The target is a coiled coil domain-containing protein from Sulfurospirillum, or possibly one domain of it: MSDKELYIQKIQSEINEWKAQIELFRAKASSATADAKISINNNIKAFEEKVEEGKAKLEELSKSTESTFDSMKKTFETKWEIIKTAIKDTTKKLNA

The starting binder is a nanobody (VHH) of 112 residues: EVQLVESGGGLVQAGGSLRLSCVASGIPISLHQMAWYRQPPGNERDWVATIFAGYTAYADSVKGRFTVSRDNAKNTLYLQMNSLEPEDTATYYCWDFVHQIWGQGTLVTVSS

The predicted pose of the binder on its target:
Amino acid sequence: MSDKELYIQKIQSEINEWKAQIELFRAKASSATADAKISINNNIKAFEEKVEEGKAKLEELSKSTESTFDSMKKTFETKWEIIKTAIKDTTKKLNA
Amino acid sequence: EVQLVESGGGLVQAGGSLRLSCVASGIPISLHQMAWYRQPPGNERDWVATIFAGYTAYADSVKGRFTVSRDNAKNTLYLQMNSLEPEDTATYYCWDFVHQIWGQGTLVTVSS
């Protein structure tokens, strides 16, 4: 497996973890009181939006060639760290 | 004073089973979102399973073979690992999403 394929696989695995967390948060919302449900759903929406941003960035990277991968990866990583930080912050809110 | 301590790792032949434990001290974990991660030798830490409010989710690579559970009376998180494969060889860590702490890990080695 190429370095590009391994890297994309790693990022996809992180996205898949986040998608599974969304489903657990939805289950939490369905069992919550009416007051808590609104806040939980708003945070789920924020989480989903960041996951969709991550998927879009990964799709851009996956279009790289062997000759462009290294430069596109550097650009991707800057944006990816911002997305990961937002995901971490939203996860804290959903666990508060 | 707040700790997660994993145990139950060891050497097992392919096809075998192990049950890992993660004992929490200094904090109750009964309502926490908790997870198991694993780090294969020379690789990054990978997600394995998450439990939250009685709901569970699993990585595709372990679905159907691994089960996460907890015993609230013992303040302990479990990972039952069945049908083990050599690629399951890793140090296994538990994670508490509320306190954002790791355990020290327990090594699982699956031989062919």

The site lies on helical stretches of the target, from K10 to K28 and from K88 to N95. The binder's CDR2 covers a hydrophobic patch around target L24, F25 and A27, while CDR1 reaches F25 and N95, and CDR3 meets Q21, K88, T91 and N95. In the framework, binder Y37 hydrogen-bonds to target E17, and binder E44 forms a salt bridge with target K10. Numbering is sequential along each chain and follows no antibody scheme, and all swaps are in the binder. Structures and outcomes alike are computed and would need testing by experiment.

Trial 1 applies Q33E+Y55L to the starting design, the initial running best. In CDR1, Q33 rests against target F25 and hydrogen-bonds to N95, while Y55 in CDR2 covers target L24 and A27. The pair is predicted to be harmful, and no reliable pose emerges. A charge beside F25 and the loss of a ring over the patch could each be costly.

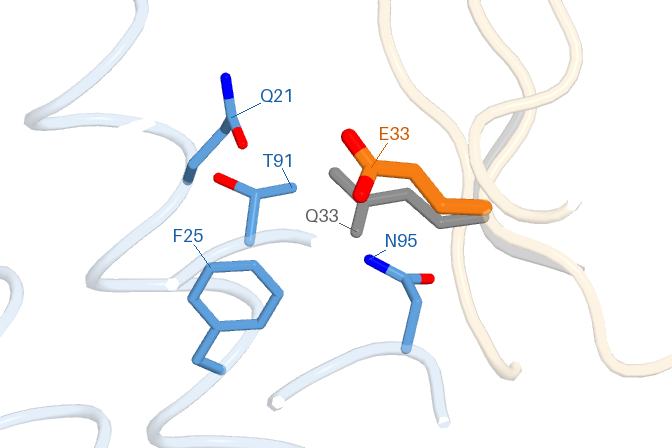
Q33E is overlaid on the earlier pose near target Q21, F25, T91 and N95, with the old side chain gray, the new one orange and target residues blue. In every panel, a dashed line is a polar contact in that particular model; the text goes by what most predictions agree on, which may be fewer bonds.

Trial 2 makes two CDR2 swaps, F52Q+A57K. F52 lies against target L24, F25 and K28, whereas A57 only grazes A20. The swaps are expected to reduce affinity. The new contacts are uncertain, but glutamine is plausibly too polar for this patch.

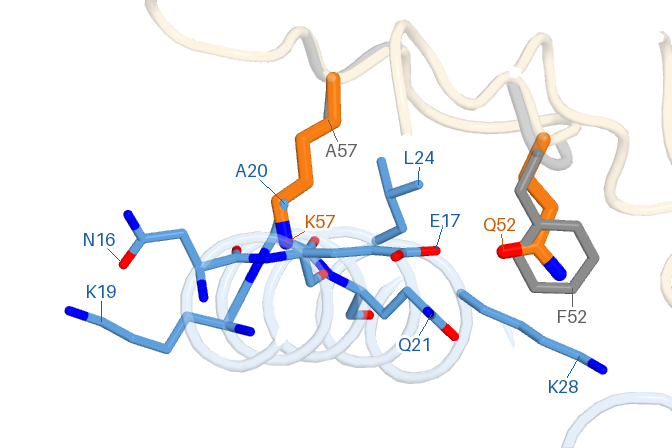
F52Q+A57K is overlaid on the earlier pose near target A20, L24 and K28.

In trial 3, T56V+A57L alters two CDR2 residues that just brush target L24 and A20, respectively. This is predicted to be harmful, leaving the binder without a dependable placement. Both swaps add hydrophobic surface, but leucine may need more room than position 57 offers.

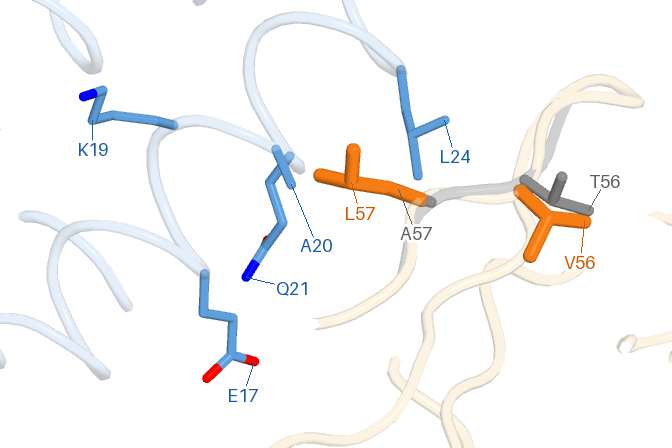
T56V+A57L is overlaid on the earlier pose near target A20 and L24.

Trial 4 introduces V98W+Q100L in CDR3, where V98 meets target N95 and Q100 meets K88. Reduced affinity is expected, and the pose is unresolved. Large nonpolar groups may be a poor match for this polar end of the site.

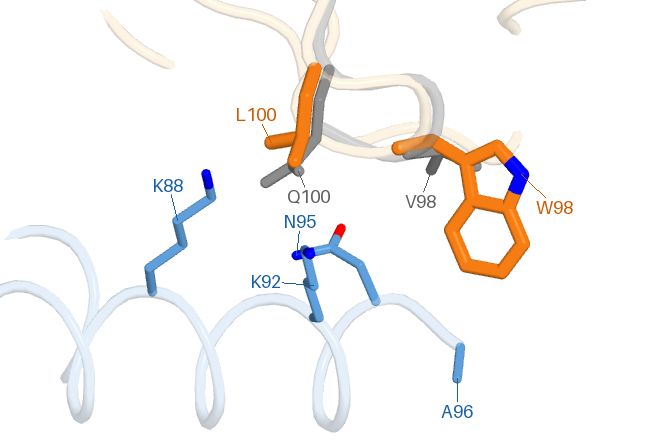
V98W+Q100L is overlaid on the earlier pose near target K88, K92 and N95.

Trial 5, Y55D+V98L, replaces the tyrosine over target L24 and A27 and the valine beside N95. The combination is predicted to be harmful. No new contacts can be trusted, although aspartate would probably shed water at a cost that a nonpolar surface cannot repay.

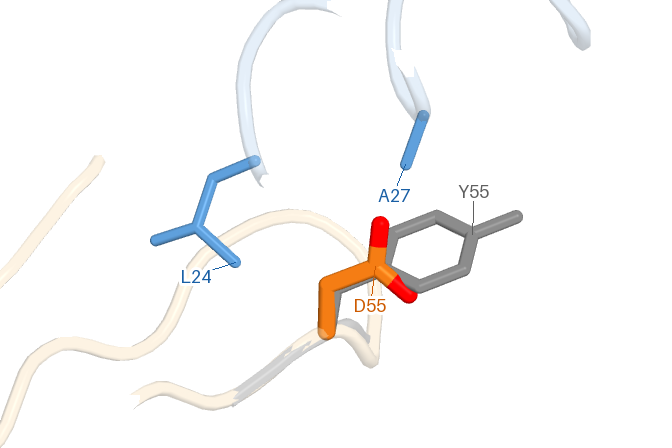
Y55D is overlaid on the earlier pose near target L24 and A27.

Trial 6 adds two charges through A57K+Q100E, at positions that skim target A20 and lean on K88. It is expected to reduce affinity, and it yields no clear pose. Glutamate could in principle pair with K88, so perhaps that pairing fails to form or the long lysine at binder position 57 outweighs it.

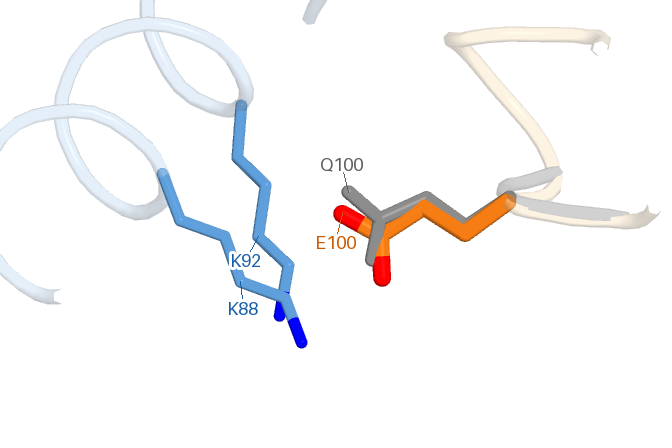
Q100E is overlaid on the earlier pose near target K88 and K92.

In trial 7, Y55I+Q100D changes the ring on target L24 and A27 and the glutamine against K88. These swaps are predicted to be harmful, and their contacts remain undetermined. A branched isoleucine may not reproduce the flat face of tyrosine, and an acid near K88 again brings no evident rescue.

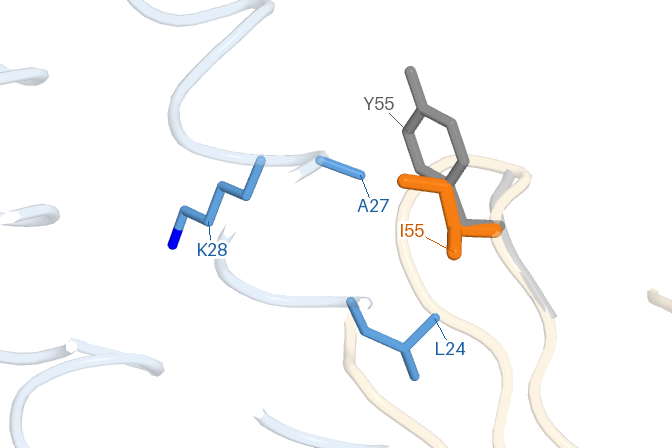
Y55I is overlaid on the earlier pose near target L24, A27 and K28.

Trial 8, F52W+F97T, replaces two phenylalanines, the first touching target L24, F25 and K28 and the second, in CDR3, touching Q21 and T91. The expected effect is to reduce affinity, with the binding geometry in doubt. Tryptophan could crowd the patch, while threonine could leave a gap over Q21.

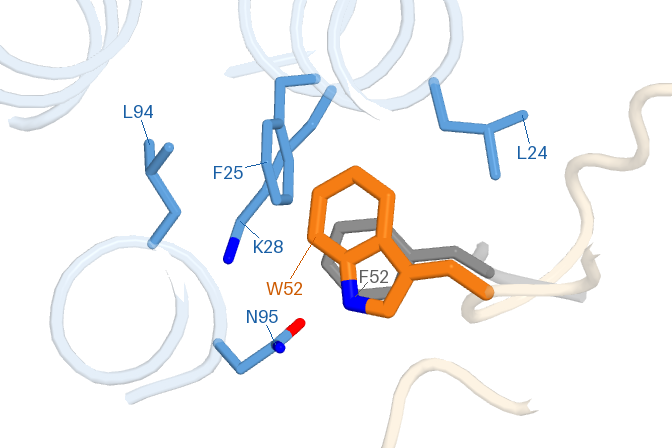
F52W is shown with target L24, F25, K28, L94 and N95.

Trial 9 combines Q33L+Y55W. Q33 contacts target F25 and hydrogen-bonds to N95, and Y55 sits on target L24 and A27. The change is predicted to be harmful and gives no trustworthy complex. Leucine's side chain cannot make that hydrogen bond, which may matter, as may the bulk of tryptophan.

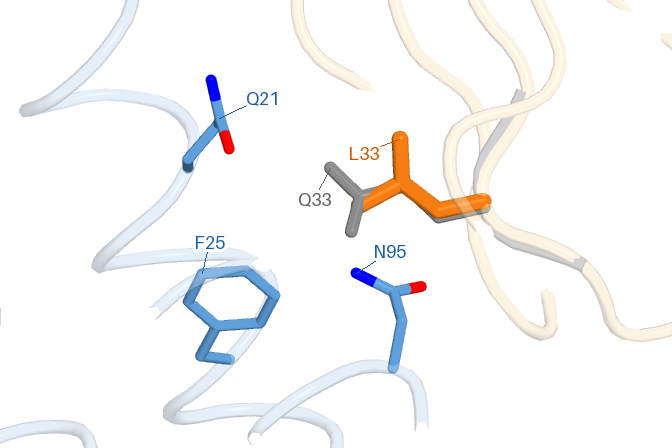
Q33L is overlaid on the earlier pose near target Q21, F25 and N95.

In trial 10, F97Y+Q100R alters the ring against target Q21 and T91 and the glutamine beside K88. Together they are expected to reduce affinity. The pose is too uncertain to show why, though arginine might be repelled by target K88 and K92.

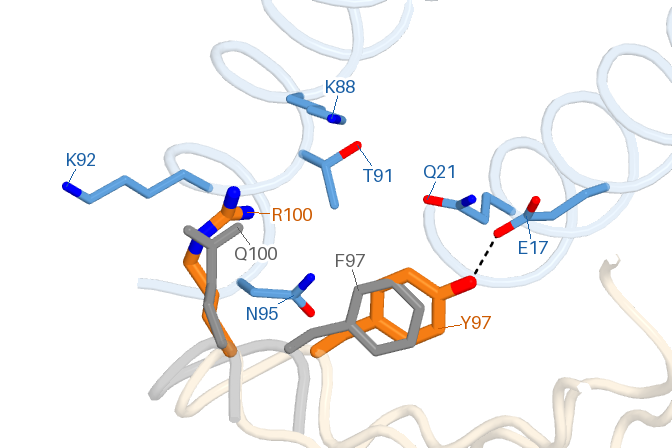
F97Y+Q100R is shown with target Q21, K88, T91 and K92.

Trial 11 makes A57P+Q100W, replacing the alanine that scarcely reaches target A20 and the glutamine on K88. This pair is predicted to be harmful, and the binder's position is unsettled. Proline may distort the CDR2 backbone, and tryptophan may find little shelter among lysines.

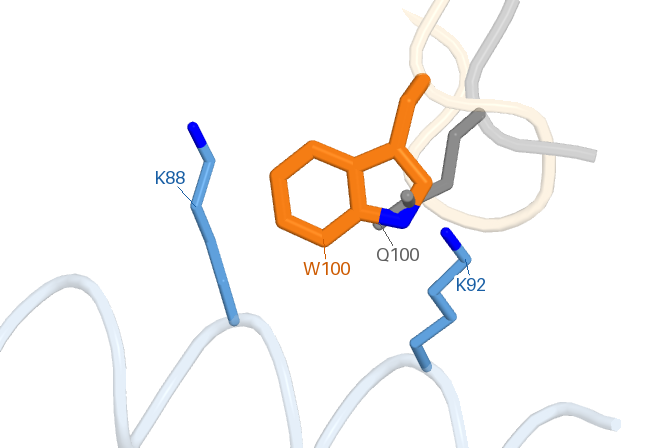
Q100W is shown with target K88 and K92.

Trial 12, Q33H+F52L, changes two residues that touch target F25. Q33 also hydrogen-bonds to target N95, and F52 also meets target L24 and K28. The swaps are expected to enhance affinity greatly, and this variant becomes the running best. H33 keeps the F25 contact and the hydrogen bond, and now also fits against target Q21 and N95. L52 retains the partners that phenylalanine had. Histidine probably suits this boundary between polar and nonpolar surface because it offers a flat ring that can still hydrogen-bond, while the smaller leucine may settle more easily beside F25. The gain cannot be assigned to either swap alone.

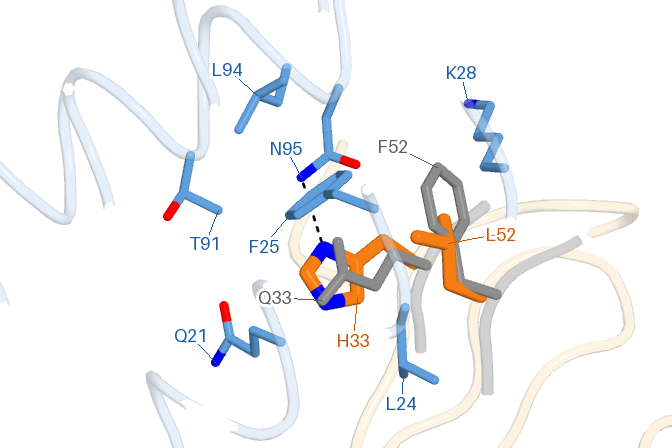
Q33H+F52L is shown with target Q21, L24, F25, K28 and N95.

Trial 13 applies L52F+Y55S to the new running best, in which L52 touches target L24, F25 and K28, and Y55 now rests on A27 alone. The result is predicted to be very harmful, with no credible pose. Restoring phenylalanine may spoil the fit, but serine also removes most of the side chain covering A27.

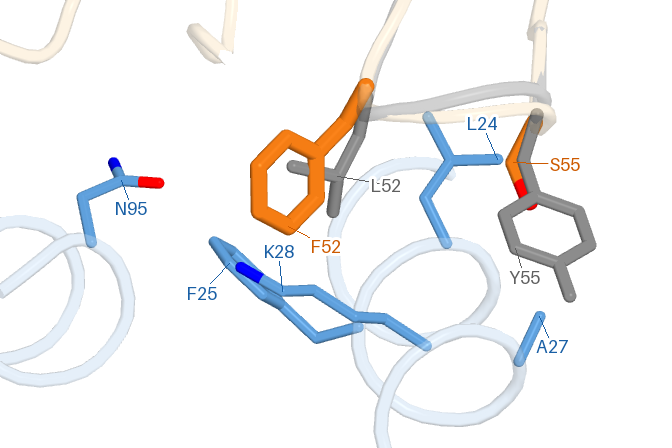
L52F+Y55S is overlaid on the earlier pose near target L24, F25, A27 and K28.

In trial 14, T50I+Y55F changes the CDR2 residues lying on target L24 and A27, respectively. The pair is predicted to be helpful and joins H33 and L52 in the running best. I50 and F55 keep the same partners. Each swap removes a hydroxyl group, which plausibly suits these nonpolar neighbours, though their effects are not separated. Contacts also shift elsewhere: binder D46 gains a hydrogen bond to target S13, binder W47 hydrogen-bonds to the S13 backbone and meets target N16, and binder F97 loses target T91. A small resettling of the whole nanobody may therefore contribute.

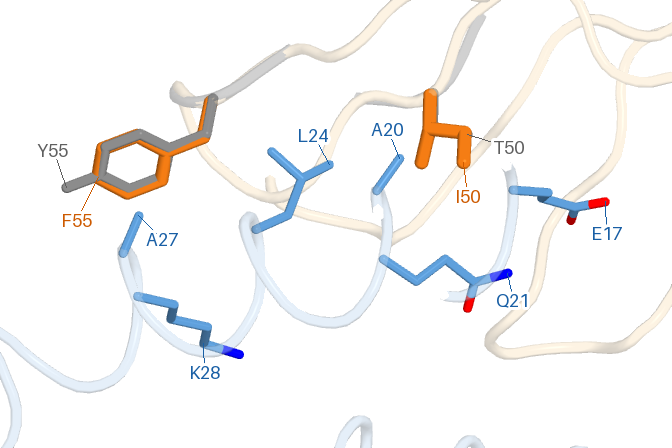
T50I+Y55F is shown with target A20, Q21, L24 and A27.

Trial 15, F55N+F97L, replaces the rings that now contact target A27 and Q21. It is expected to reduce affinity sharply. The new contacts cannot be established, but losing a broad aromatic face from both CDR2 and CDR3 may leave too little surface against the helix.

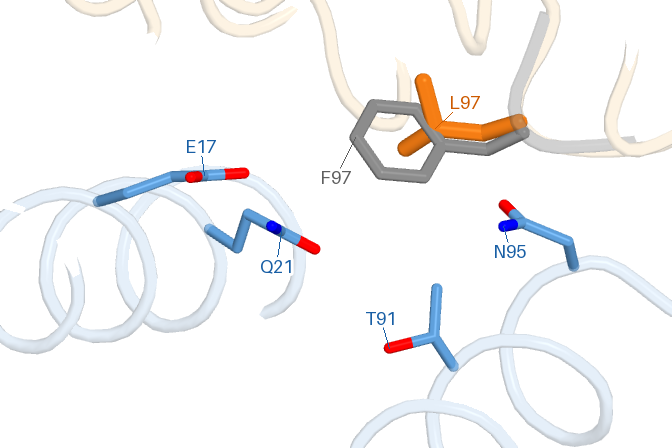
F97L is overlaid on the earlier pose near target E17, Q21, T91 and N95.

Trial 16 makes L52F+Q100K. L52 sits among target L24, F25 and K28, while Q100 by now only grazes K88 and K92. The swaps are predicted to be strongly harmful, and no firm pose results. Since Q100 makes so little contact, phenylalanine is a reasonable suspect, although repulsion between lysines cannot be excluded.

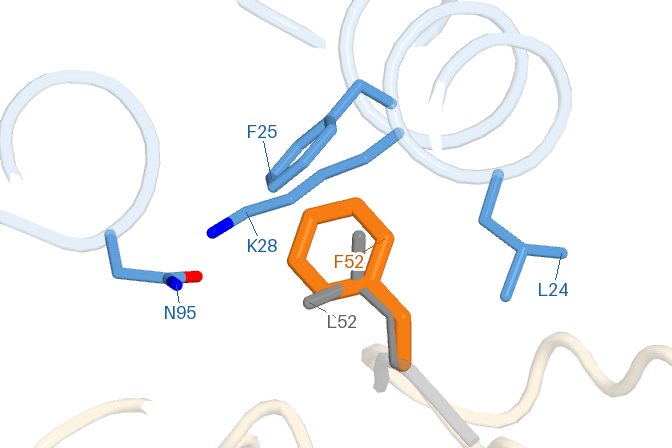
L52F is overlaid on the earlier pose near target L24, F25, K28 and N95.

In trial 17, L52F+F55W enlarges the residue on target L24, F25 and K28 and the one on A27. A large reduction in affinity is expected, and the geometry is again unreliable. Crowding is a possible cause. Every variant that restores F52 fares far worse, which suggests a preference for leucine, though each carries a second swap.

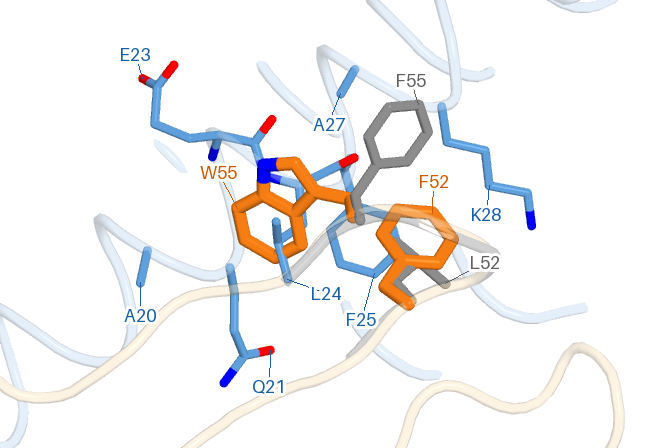
L52F+F55W is overlaid on the earlier pose near target L24, F25, A27 and K28.

The best design overall comes from trial 14 and carries Q33H+T50I+F52L+Y55F. Its interface is modelled with confidence, and the swaps together are expected to enhance affinity greatly over the start.

Its sequence is: EVQLVESGGGLVQAGGSLRLSCVASGIPISLHHMAWYRQPPGNERDWVAIILAGFTAYADSVKGRFTVSRDNAKNTLYLQMNSLEPEDTATYYCWDFVHQIWGQGTLVTVSS

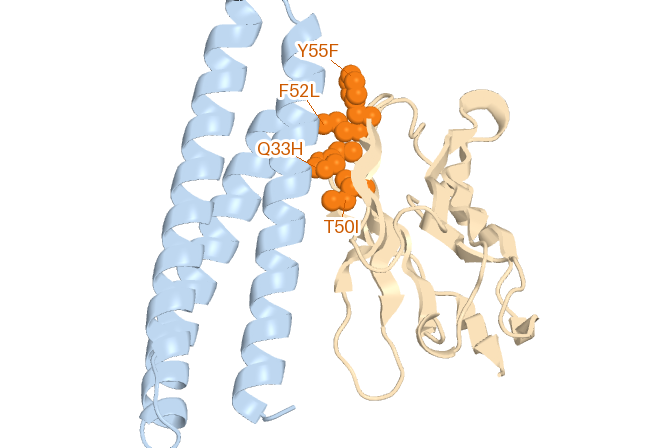
The final complex is shown with the target pale blue, the binder pale orange and the side chains of Q33H+T50I+F52L+Y55F as orange spheres.

For this target, the predictions favor a nonpolar CDR2 of moderate bulk: isoleucine at binder position 50 and a small alanine at 57 against target L24, leucine at 52 against L24, F25 and K28, and phenylalanine at 55 over A27. Beside that patch they favor histidine at 33, a ring that can lie against target Q21 and F25 while hydrogen-bonding to N95, and a retained phenylalanine at 97 on Q21. The framework supplies the remaining polar contacts, with binder Y37 bonding to target E17, E44 to K10, and D46 and W47 to S13, while W47 also covers target N16, E17 and A20.

The predictions disfavor variants with aromatic or polar replacements for binder L52, tryptophan or non-aromatic residues at 55, glutamate or leucine at 33, and long side chains or proline at 57. No variant with a CDR3 swap improves on the running best, even with an acid placed near the target's lysines. Because all swaps come in pairs, these preferences at single positions remain inferences.